Researcher: How does a helical binder grip exposed strands and a loop where hydrophobic side chains lie among acidic ones? The target is a gamma-butyrobetaine hydroxylase-like N-terminal domain-containing protein from Chloroflexota.

Target sequence: MEQVILPDAINLEDDAVAILWEDAHRSPFPHRYLRLACPCANCVDEMSGKRTLDPDTVPREVKALDQMAVGKYGVQFLWSDAHYTGIYTYKVLRAACPCIICGEARASAKNSNGGSGSESGGG

Starting 64-residue minibinder: SPYMRMLERMLEIAKLYSPSQAEPYAEWMAMNLEHYLRQNPNASYREAKRVMEKMLRKIIKALQ

Modeller: It has to cover target Met68, Leu78 and Tyr84 while accommodating the charge of target Asp66, using its second and third helices. All structures and binding outcomes here are computed, and none has been measured. Each variant is built on, and compared with, the best design so far, called the parent sequence.

Researcher: Characterise the binding outcome of Gln21 to Tyr with Glu27 to Asp. In the binder's second helix, the original residues touch target Ala82 and Tyr84, respectively.

Modeller: Predicted binding is essentially unchanged, so the parent sequence stays. Tyr21 spreads over target Ser80, Asp81 and Ala82, and Asp27 hydrogen-bonds to target Tyr84, without net benefit.

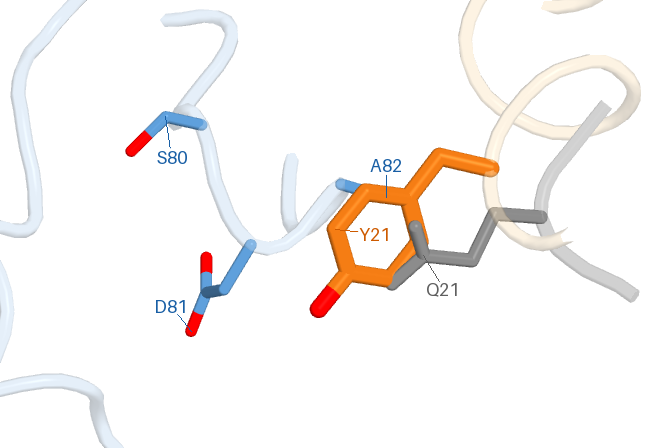
Gln21 to Tyr beside target Ser80, Asp81 and Ala82, with the old side chain gray, the new one orange and target residues blue. In every panel, a dashed line is a polar contact in that particular model; the text follows the consensus of the predictions, so the two can differ.

Researcher: Is Trp28 to Asn with Asn32 to His predicted to bind better or worse? Binder Trp28 hydrogen-bonds to target Asp66 and lies against Gln67, Met68, Gln76, Phe77, Leu78 and Tyr84. Asn32, a turn along, only grazes the target.

Modeller: Far worse; predicted binding drops, with no reliable placement of the binder. Losing the broad indole ring is the likely cause, though the replacements are not separated.

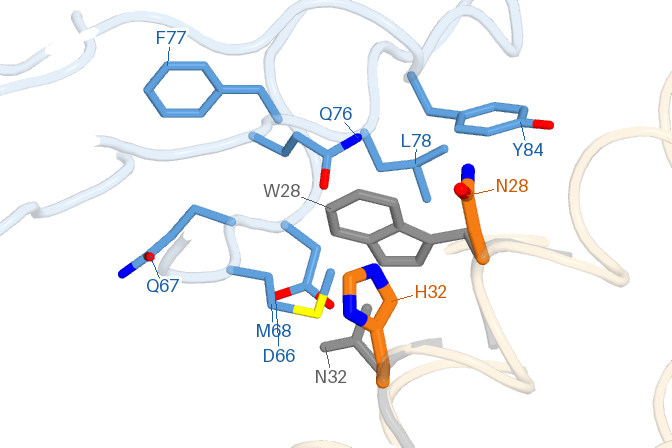
Trp28 to Asn and Asn32 to His, overlaid on the parent's pose near target Asp66, Met68 and Leu78.

Researcher: How does the binder compare following Trp28 to Leu and Lys58 to Arg? Trp28 spans the target's strands, while Lys58, in the third helix, just brushes target Leu65.

Modeller: It is predicted to bind far worse, and its position is uncertain. Leucine is hydrophobic but probably cannot cover the strands as a flat ring does.

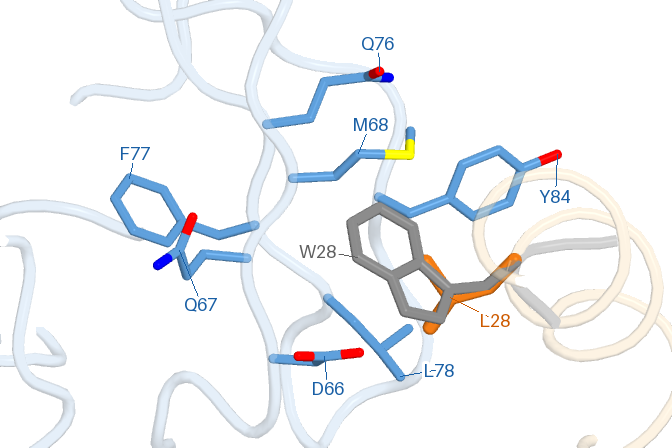
Trp28 to Leu, overlaid on the parent's pose near target Asp66, Leu78 and Tyr84.

Researcher: What do Tyr25 to His and Lys58 to Ile do to computed affinity? Lys58 makes little contact, but second-helix Tyr25 rests on target Leu78 and Ala82 and hydrogen-bonds to the backbone of Ser80 and Ala82.

Modeller: They lower predicted affinity sharply, leaving no dependable pose. The smaller, more polar histidine may suit that hydrophobic patch poorly.

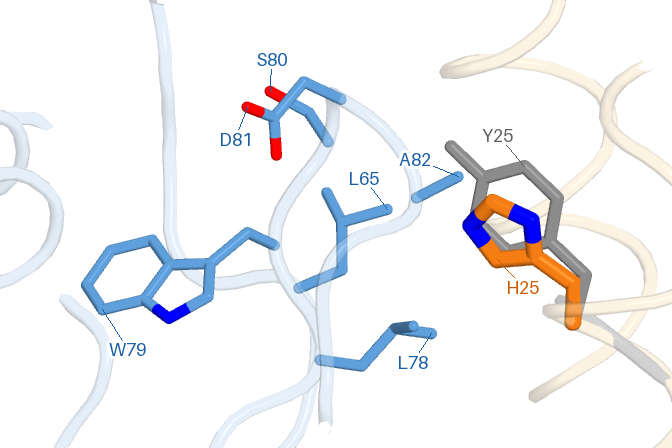
Tyr25 to His, overlaid on the parent's pose near target Leu78, Ser80 and Ala82.

Researcher: Characterise Glu27 to Tyr with Met31 to Val. Both original residues touch target Tyr84, and Met31 also reaches target Met68.

Modeller: Predicted binding is impaired. No trustworthy structure shows why, but valine is shorter than methionine and its branching is less favorable in a helix.

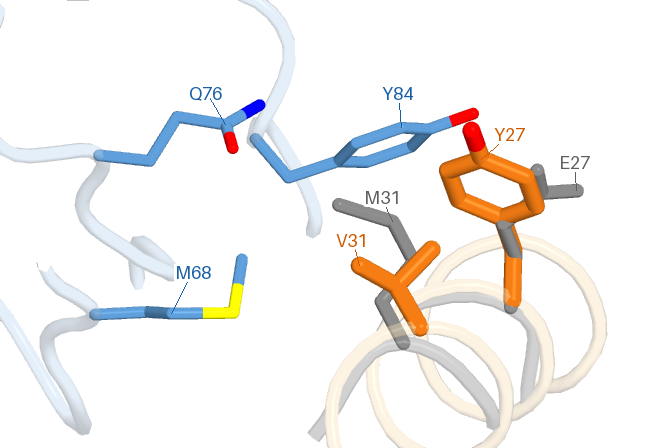
Met31 to Val and Glu27 to Tyr beside target Met68, Gln76 and Tyr84.

Researcher: I'm deciding whether to order Gln21 to Lys with Pro24 to Gln. Gln21 meets target Ala82, and Pro24 meets target Tyr84. Better or worse?

Modeller: Neither; predicted binding is about the same, and the parent sequence stands. Lys21 adds contact with target Asp81, and Gln24 touches target Ala82. Binder Lys58 gains a salt bridge to target Asp66 while binder Tyr25 loses a hydrogen bond, perhaps an even trade.

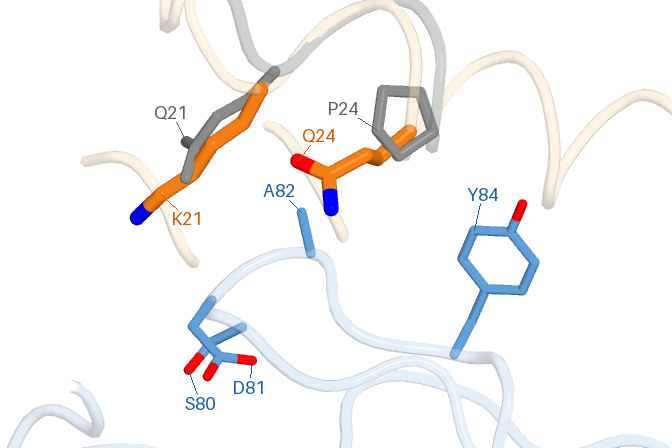
Gln21 to Lys and Pro24 to Gln beside target Asp81, Ala82 and Tyr84.

Researcher: Following Tyr25 to Phe and Met55 to Leu, how does the binder compare? Tyr25 covers target Leu78 and bonds to the loop backbone, and third-helix Met55 scarcely reaches target Asp66.

Modeller: It is predicted to bind far better and becomes the parent sequence. Phe25 keeps target Leu78 and Ala82 covered without the hydrogen bonds. Leu55 settles against target Asp66, to which binder Asn32 now hydrogen-bonds. The hydroxyl may not have repaid the cost of shedding water, or leucine may seat the helices better; either replacement could be responsible.

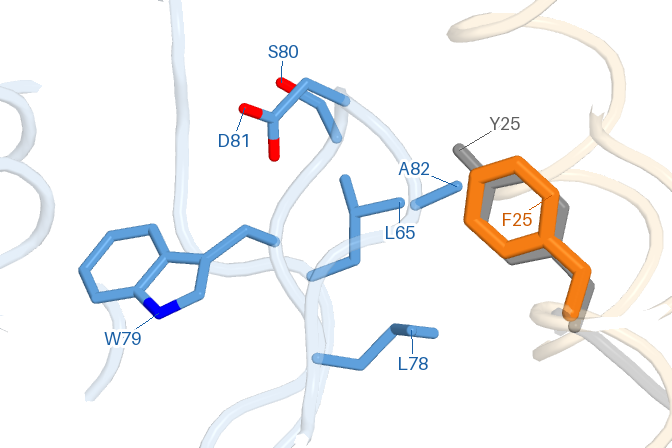
Tyr25 to Phe beside target Leu78, Ser80 and Ala82.

Researcher: What do Gln21 to Val and Phe25 to Met do to predicted affinity? Both original residues touch target Ala82. Gln21 now also bonds to the backbone of target Asp81, while Phe25 covers target Leu78.

Modeller: They lower computed affinity greatly. Val21 retains target Ala82, but Met25 hardly reaches target Leu78, and binder Asn32 and Leu55 lose their hold on target Asp66. A flexible chain seems a poor substitute for the ring.

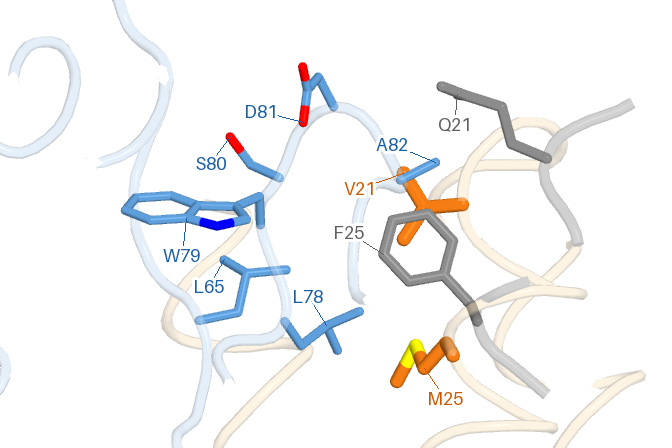
Phe25 to Met and Gln21 to Val beside target Leu78, Asp81 and Ala82.

Researcher: Characterise Pro24 to Ile with Trp28 to Ser. Pro24 now sits against target Ala82, and Trp28 lies across the strands.

Modeller: Severely impaired binding is predicted, with no settled pose. Serine probably leaves most of the tryptophan's footprint bare.

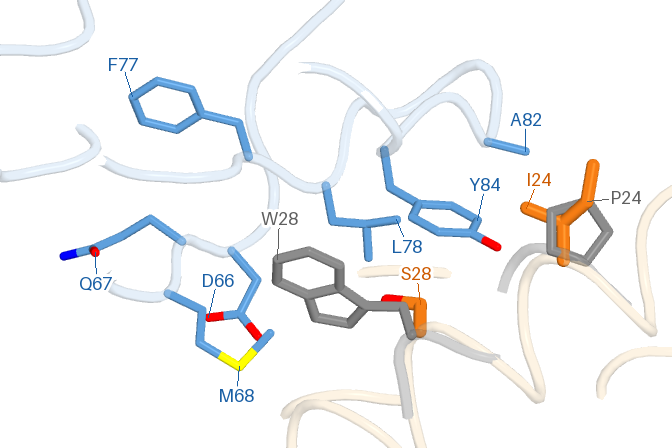
Trp28 to Ser and Pro24 to Ile, overlaid on the parent's pose near target Asp66, Leu78 and Ala82.

Researcher: Starting from those same contacts, is Pro24 to Gln with Trp28 to Asn better or worse?

Modeller: Much worse; expected binding drops, and the arrangement is unresolved. Gln24 was tolerated earlier, which points to the small, polar Asn28.

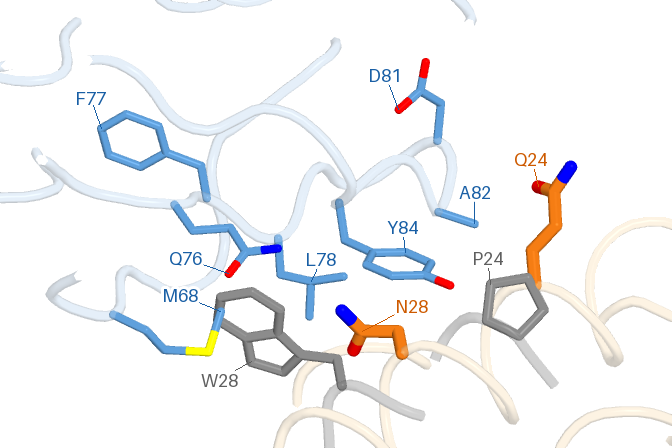
Trp28 to Asn and Pro24 to Gln beside target Met68, Leu78 and Ala82.

Researcher: How does the binder compare following Glu27 to Phe and Trp28 to Phe? Glu27 hydrogen-bonds to target Tyr84, and Trp28 to target Asp66 as it covers the strands.

Modeller: It is modelled to bind far worse, without a credible pose. Both side chains lose their ability to hydrogen-bond and the central ring shrinks, but neither replacement can be blamed alone.

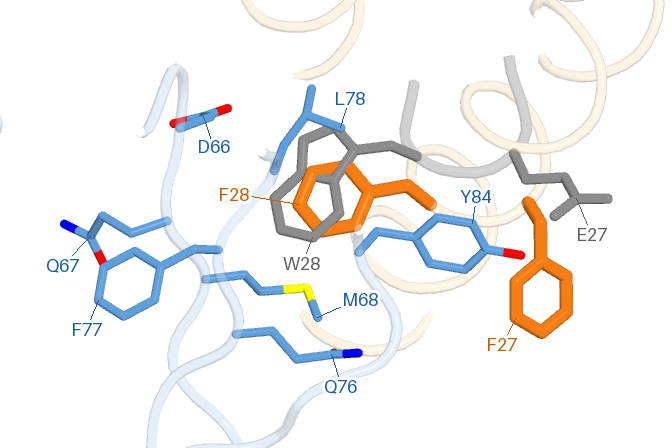
Trp28 to Phe and Glu27 to Phe beside target Asp66, Leu78 and Tyr84.

Researcher: What happens to modelled affinity with Glu27 to Asp and Ala62 to Gly? Glu27 bonds to target Tyr84, and third-helix Ala62 fits against target Leu65 and Ser80.

Modeller: Predicted affinity falls. Asp27 keeps the hydrogen bond, but Gly62 only skims target Leu65, and binder Asn32 loses its bond to target Asp66, which pairs with binder Lys58. Since Asp27 was tolerated before, glycine is the likelier cause, removing a methyl group and perhaps loosening the helix.

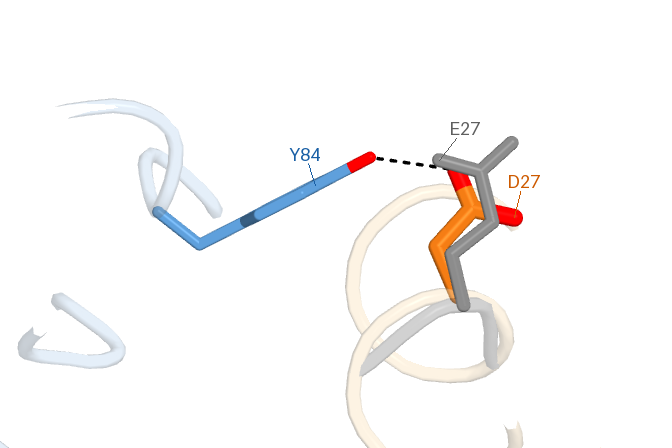
Glu27 to Asp beside target Tyr84.

Researcher: Characterise Phe25 to Ala with Asn32 to Trp. Phe25 covers target Leu78 and Ala82, and Asn32 hydrogen-bonds to target Asp66.

Modeller: Predicted binding is heavily impaired, and the binder cannot be placed reliably. Alanine probably leaves a gap, while tryptophan may crowd the target's aspartate.

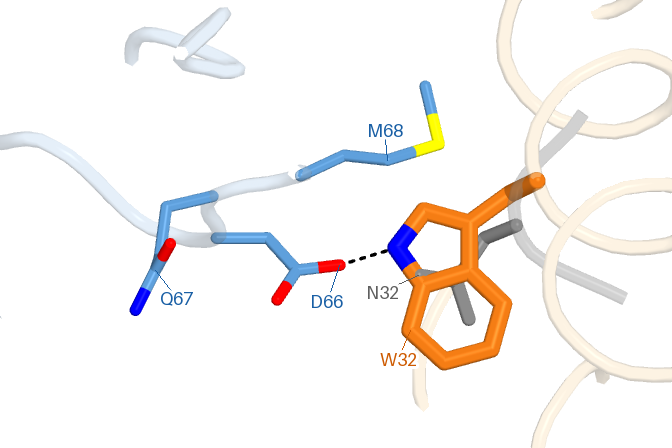
Asn32 to Trp beside target Asp66, Gln67 and Met68.

Researcher: Is Asn32 to Arg with Tyr45 to Phe expected to bind better or worse? Asn32 bonds to target Asp66, while third-helix Tyr45 has no persistent target contact.

Modeller: Far better; predicted binding improves, and both replacements enter the parent sequence. Arg32 forms a salt bridge with target Asp66 and lies against Met68, so it plausibly suits both the charge and its hydrophobic neighbor. Phe45 still makes no lasting contact, although an indirect contribution is possible.

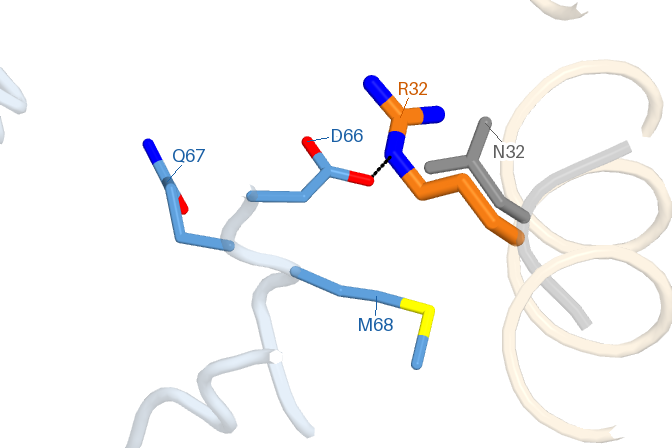
Asn32 to Arg beside target Asp66, Gln67 and Met68.

Researcher: Following Phe25 to Glu and Glu27 to Trp, how does binding compare? Phe25 rests on target Leu78 and Ala82, and Glu27 bonds to target Tyr84.

Modeller: It is predicted to be far worse. Glu25 only grazes target Ala82, and Trp27 hardly meets target Tyr84. A carboxylate is probably ill suited to the hydrophobic patch the ring covered.

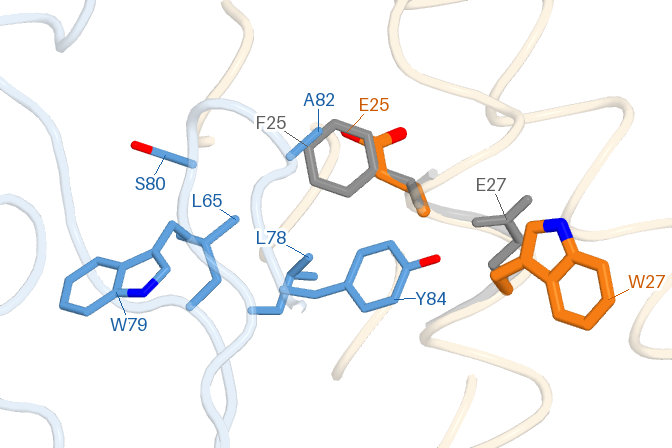
Phe25 to Glu and Glu27 to Trp beside target Leu78, Ala82 and Tyr84.

Researcher: What do Met31 to Trp and Leu55 to Asn do to expected affinity? Met31 touches target Tyr84, and Leu55 touches target Asp66.

Modeller: They lower modelled affinity steeply. Trp31 contacts target Met68 instead of Tyr84, Asn55 makes no stable contact, and binder Ala62 leaves target Ser80. Extra bulk at 31 or lost packing at 55 could each unsettle the fit.

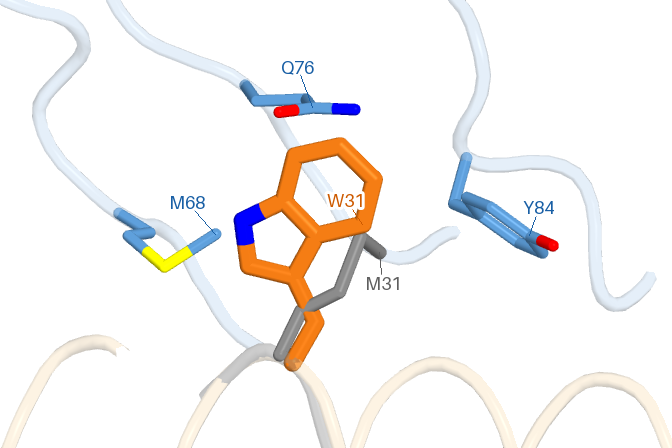
Met31 to Trp beside target Met68, Gln76 and Tyr84.

Researcher: Characterise Phe25 to Leu with His35 to Gln. Phe25 covers target Leu78 and Ala82, and His35, farther along the same helix, meets target Met68.

Modeller: Predicted binding is impaired. Both new residues keep those partners, and Gln35 adds a hydrogen bond to the backbone of target Ala69. Binder Ala62 loses target Ser80, but the contacts do not clearly explain the decline.

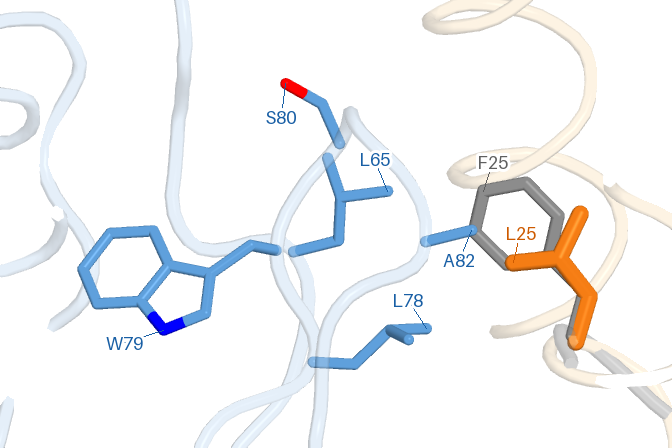
Phe25 to Leu beside target Leu65, Leu78 and Ala82.

Researcher: I'm considering Gln21 to Met with Glu27 to Leu. Gln21 touches target Ala82, and Glu27 bonds to target Tyr84. Better or worse?

Modeller: Neither; expected binding is about the same, so the parent sequence is kept. Met21 adds contact with target Asp81, while Leu27 nearly loses target Tyr84, suggesting that the hydrogen bond there is dispensable.

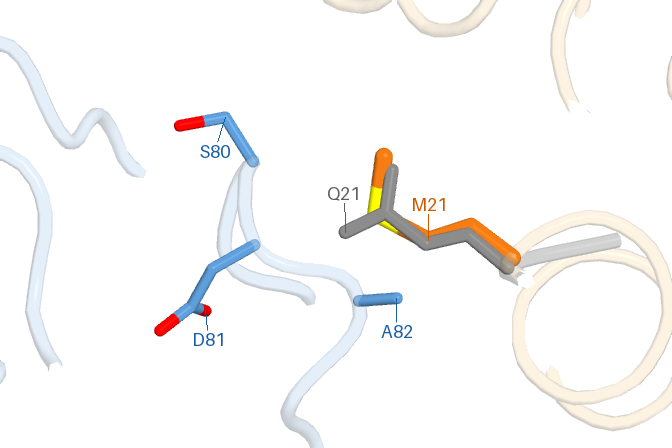
Gln21 to Met beside target Ser80, Asp81 and Ala82.

Researcher: How does the binder compare following Pro24 to Arg and Trp28 to Phe? Pro24 touches target Ala82 and Tyr84, and Trp28 still spans the strands and bonds to target Asp66.

Modeller: It is predicted to bind comparably, and the parent sequence stays. Arg24 touches target Ala82, Phe28 retains target Asp66, Leu78 and Tyr84, and binder Met31 gains target Met68. Phe28 fared much worse alongside Phe27, so context seems to matter. Perhaps a smaller ring suffices once binder Arg32 engages the aspartate.

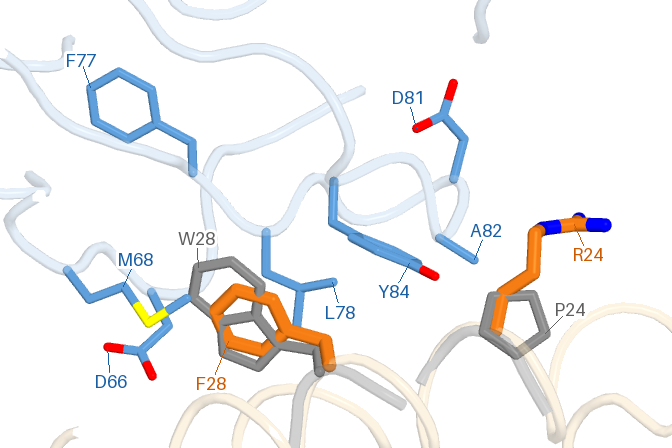
Trp28 to Phe and Pro24 to Arg beside target Asp66, Leu78, Ala82 and Tyr84.

Researcher: Which design ranks best overall?

Modeller: The one carrying Tyr25 to Phe, Asn32 to Arg, Tyr45 to Phe and Met55 to Leu. It is predicted to bind far better than the start, with a confidently modelled interface.

Its sequence: SPYMRMLERMLEIAKLYSPSQAEPFAEWMAMRLEHYLRQNPNASFREAKRVMEKLLRKIIKALQ

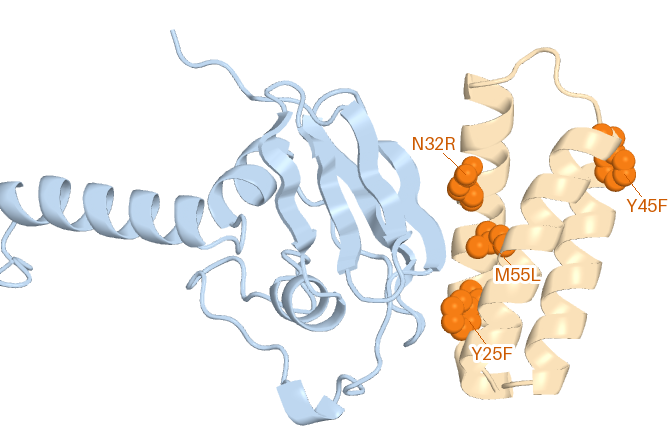
The whole final complex, with the target pale blue, the binder pale orange and side chains that differ from the start as orange spheres.

Researcher: What does this target want from a binder?

Modeller: The predictions favor aromatic rings at binder positions 25 and 28: phenylalanine over target Leu78 and Ala82, and tryptophan across the strands, where phenylalanine also serves in one setting. Around target Asp66, they favor arginine at binder position 32 for a salt bridge and leucine at 55 for packing. Binder Met31 and Ala62 appear worth keeping, whereas positions 21, 24 and 27 accept several side chains, and extra contacts there bring no evident gain.

The predictions disfavor small, charged or nonaromatic residues at 25, as well as histidine there. They also argue against losing the ring at 28, valine or tryptophan at 31, asparagine at 55 and glycine at 62. Because the replacements come in pairs, each of these preferences is an inference.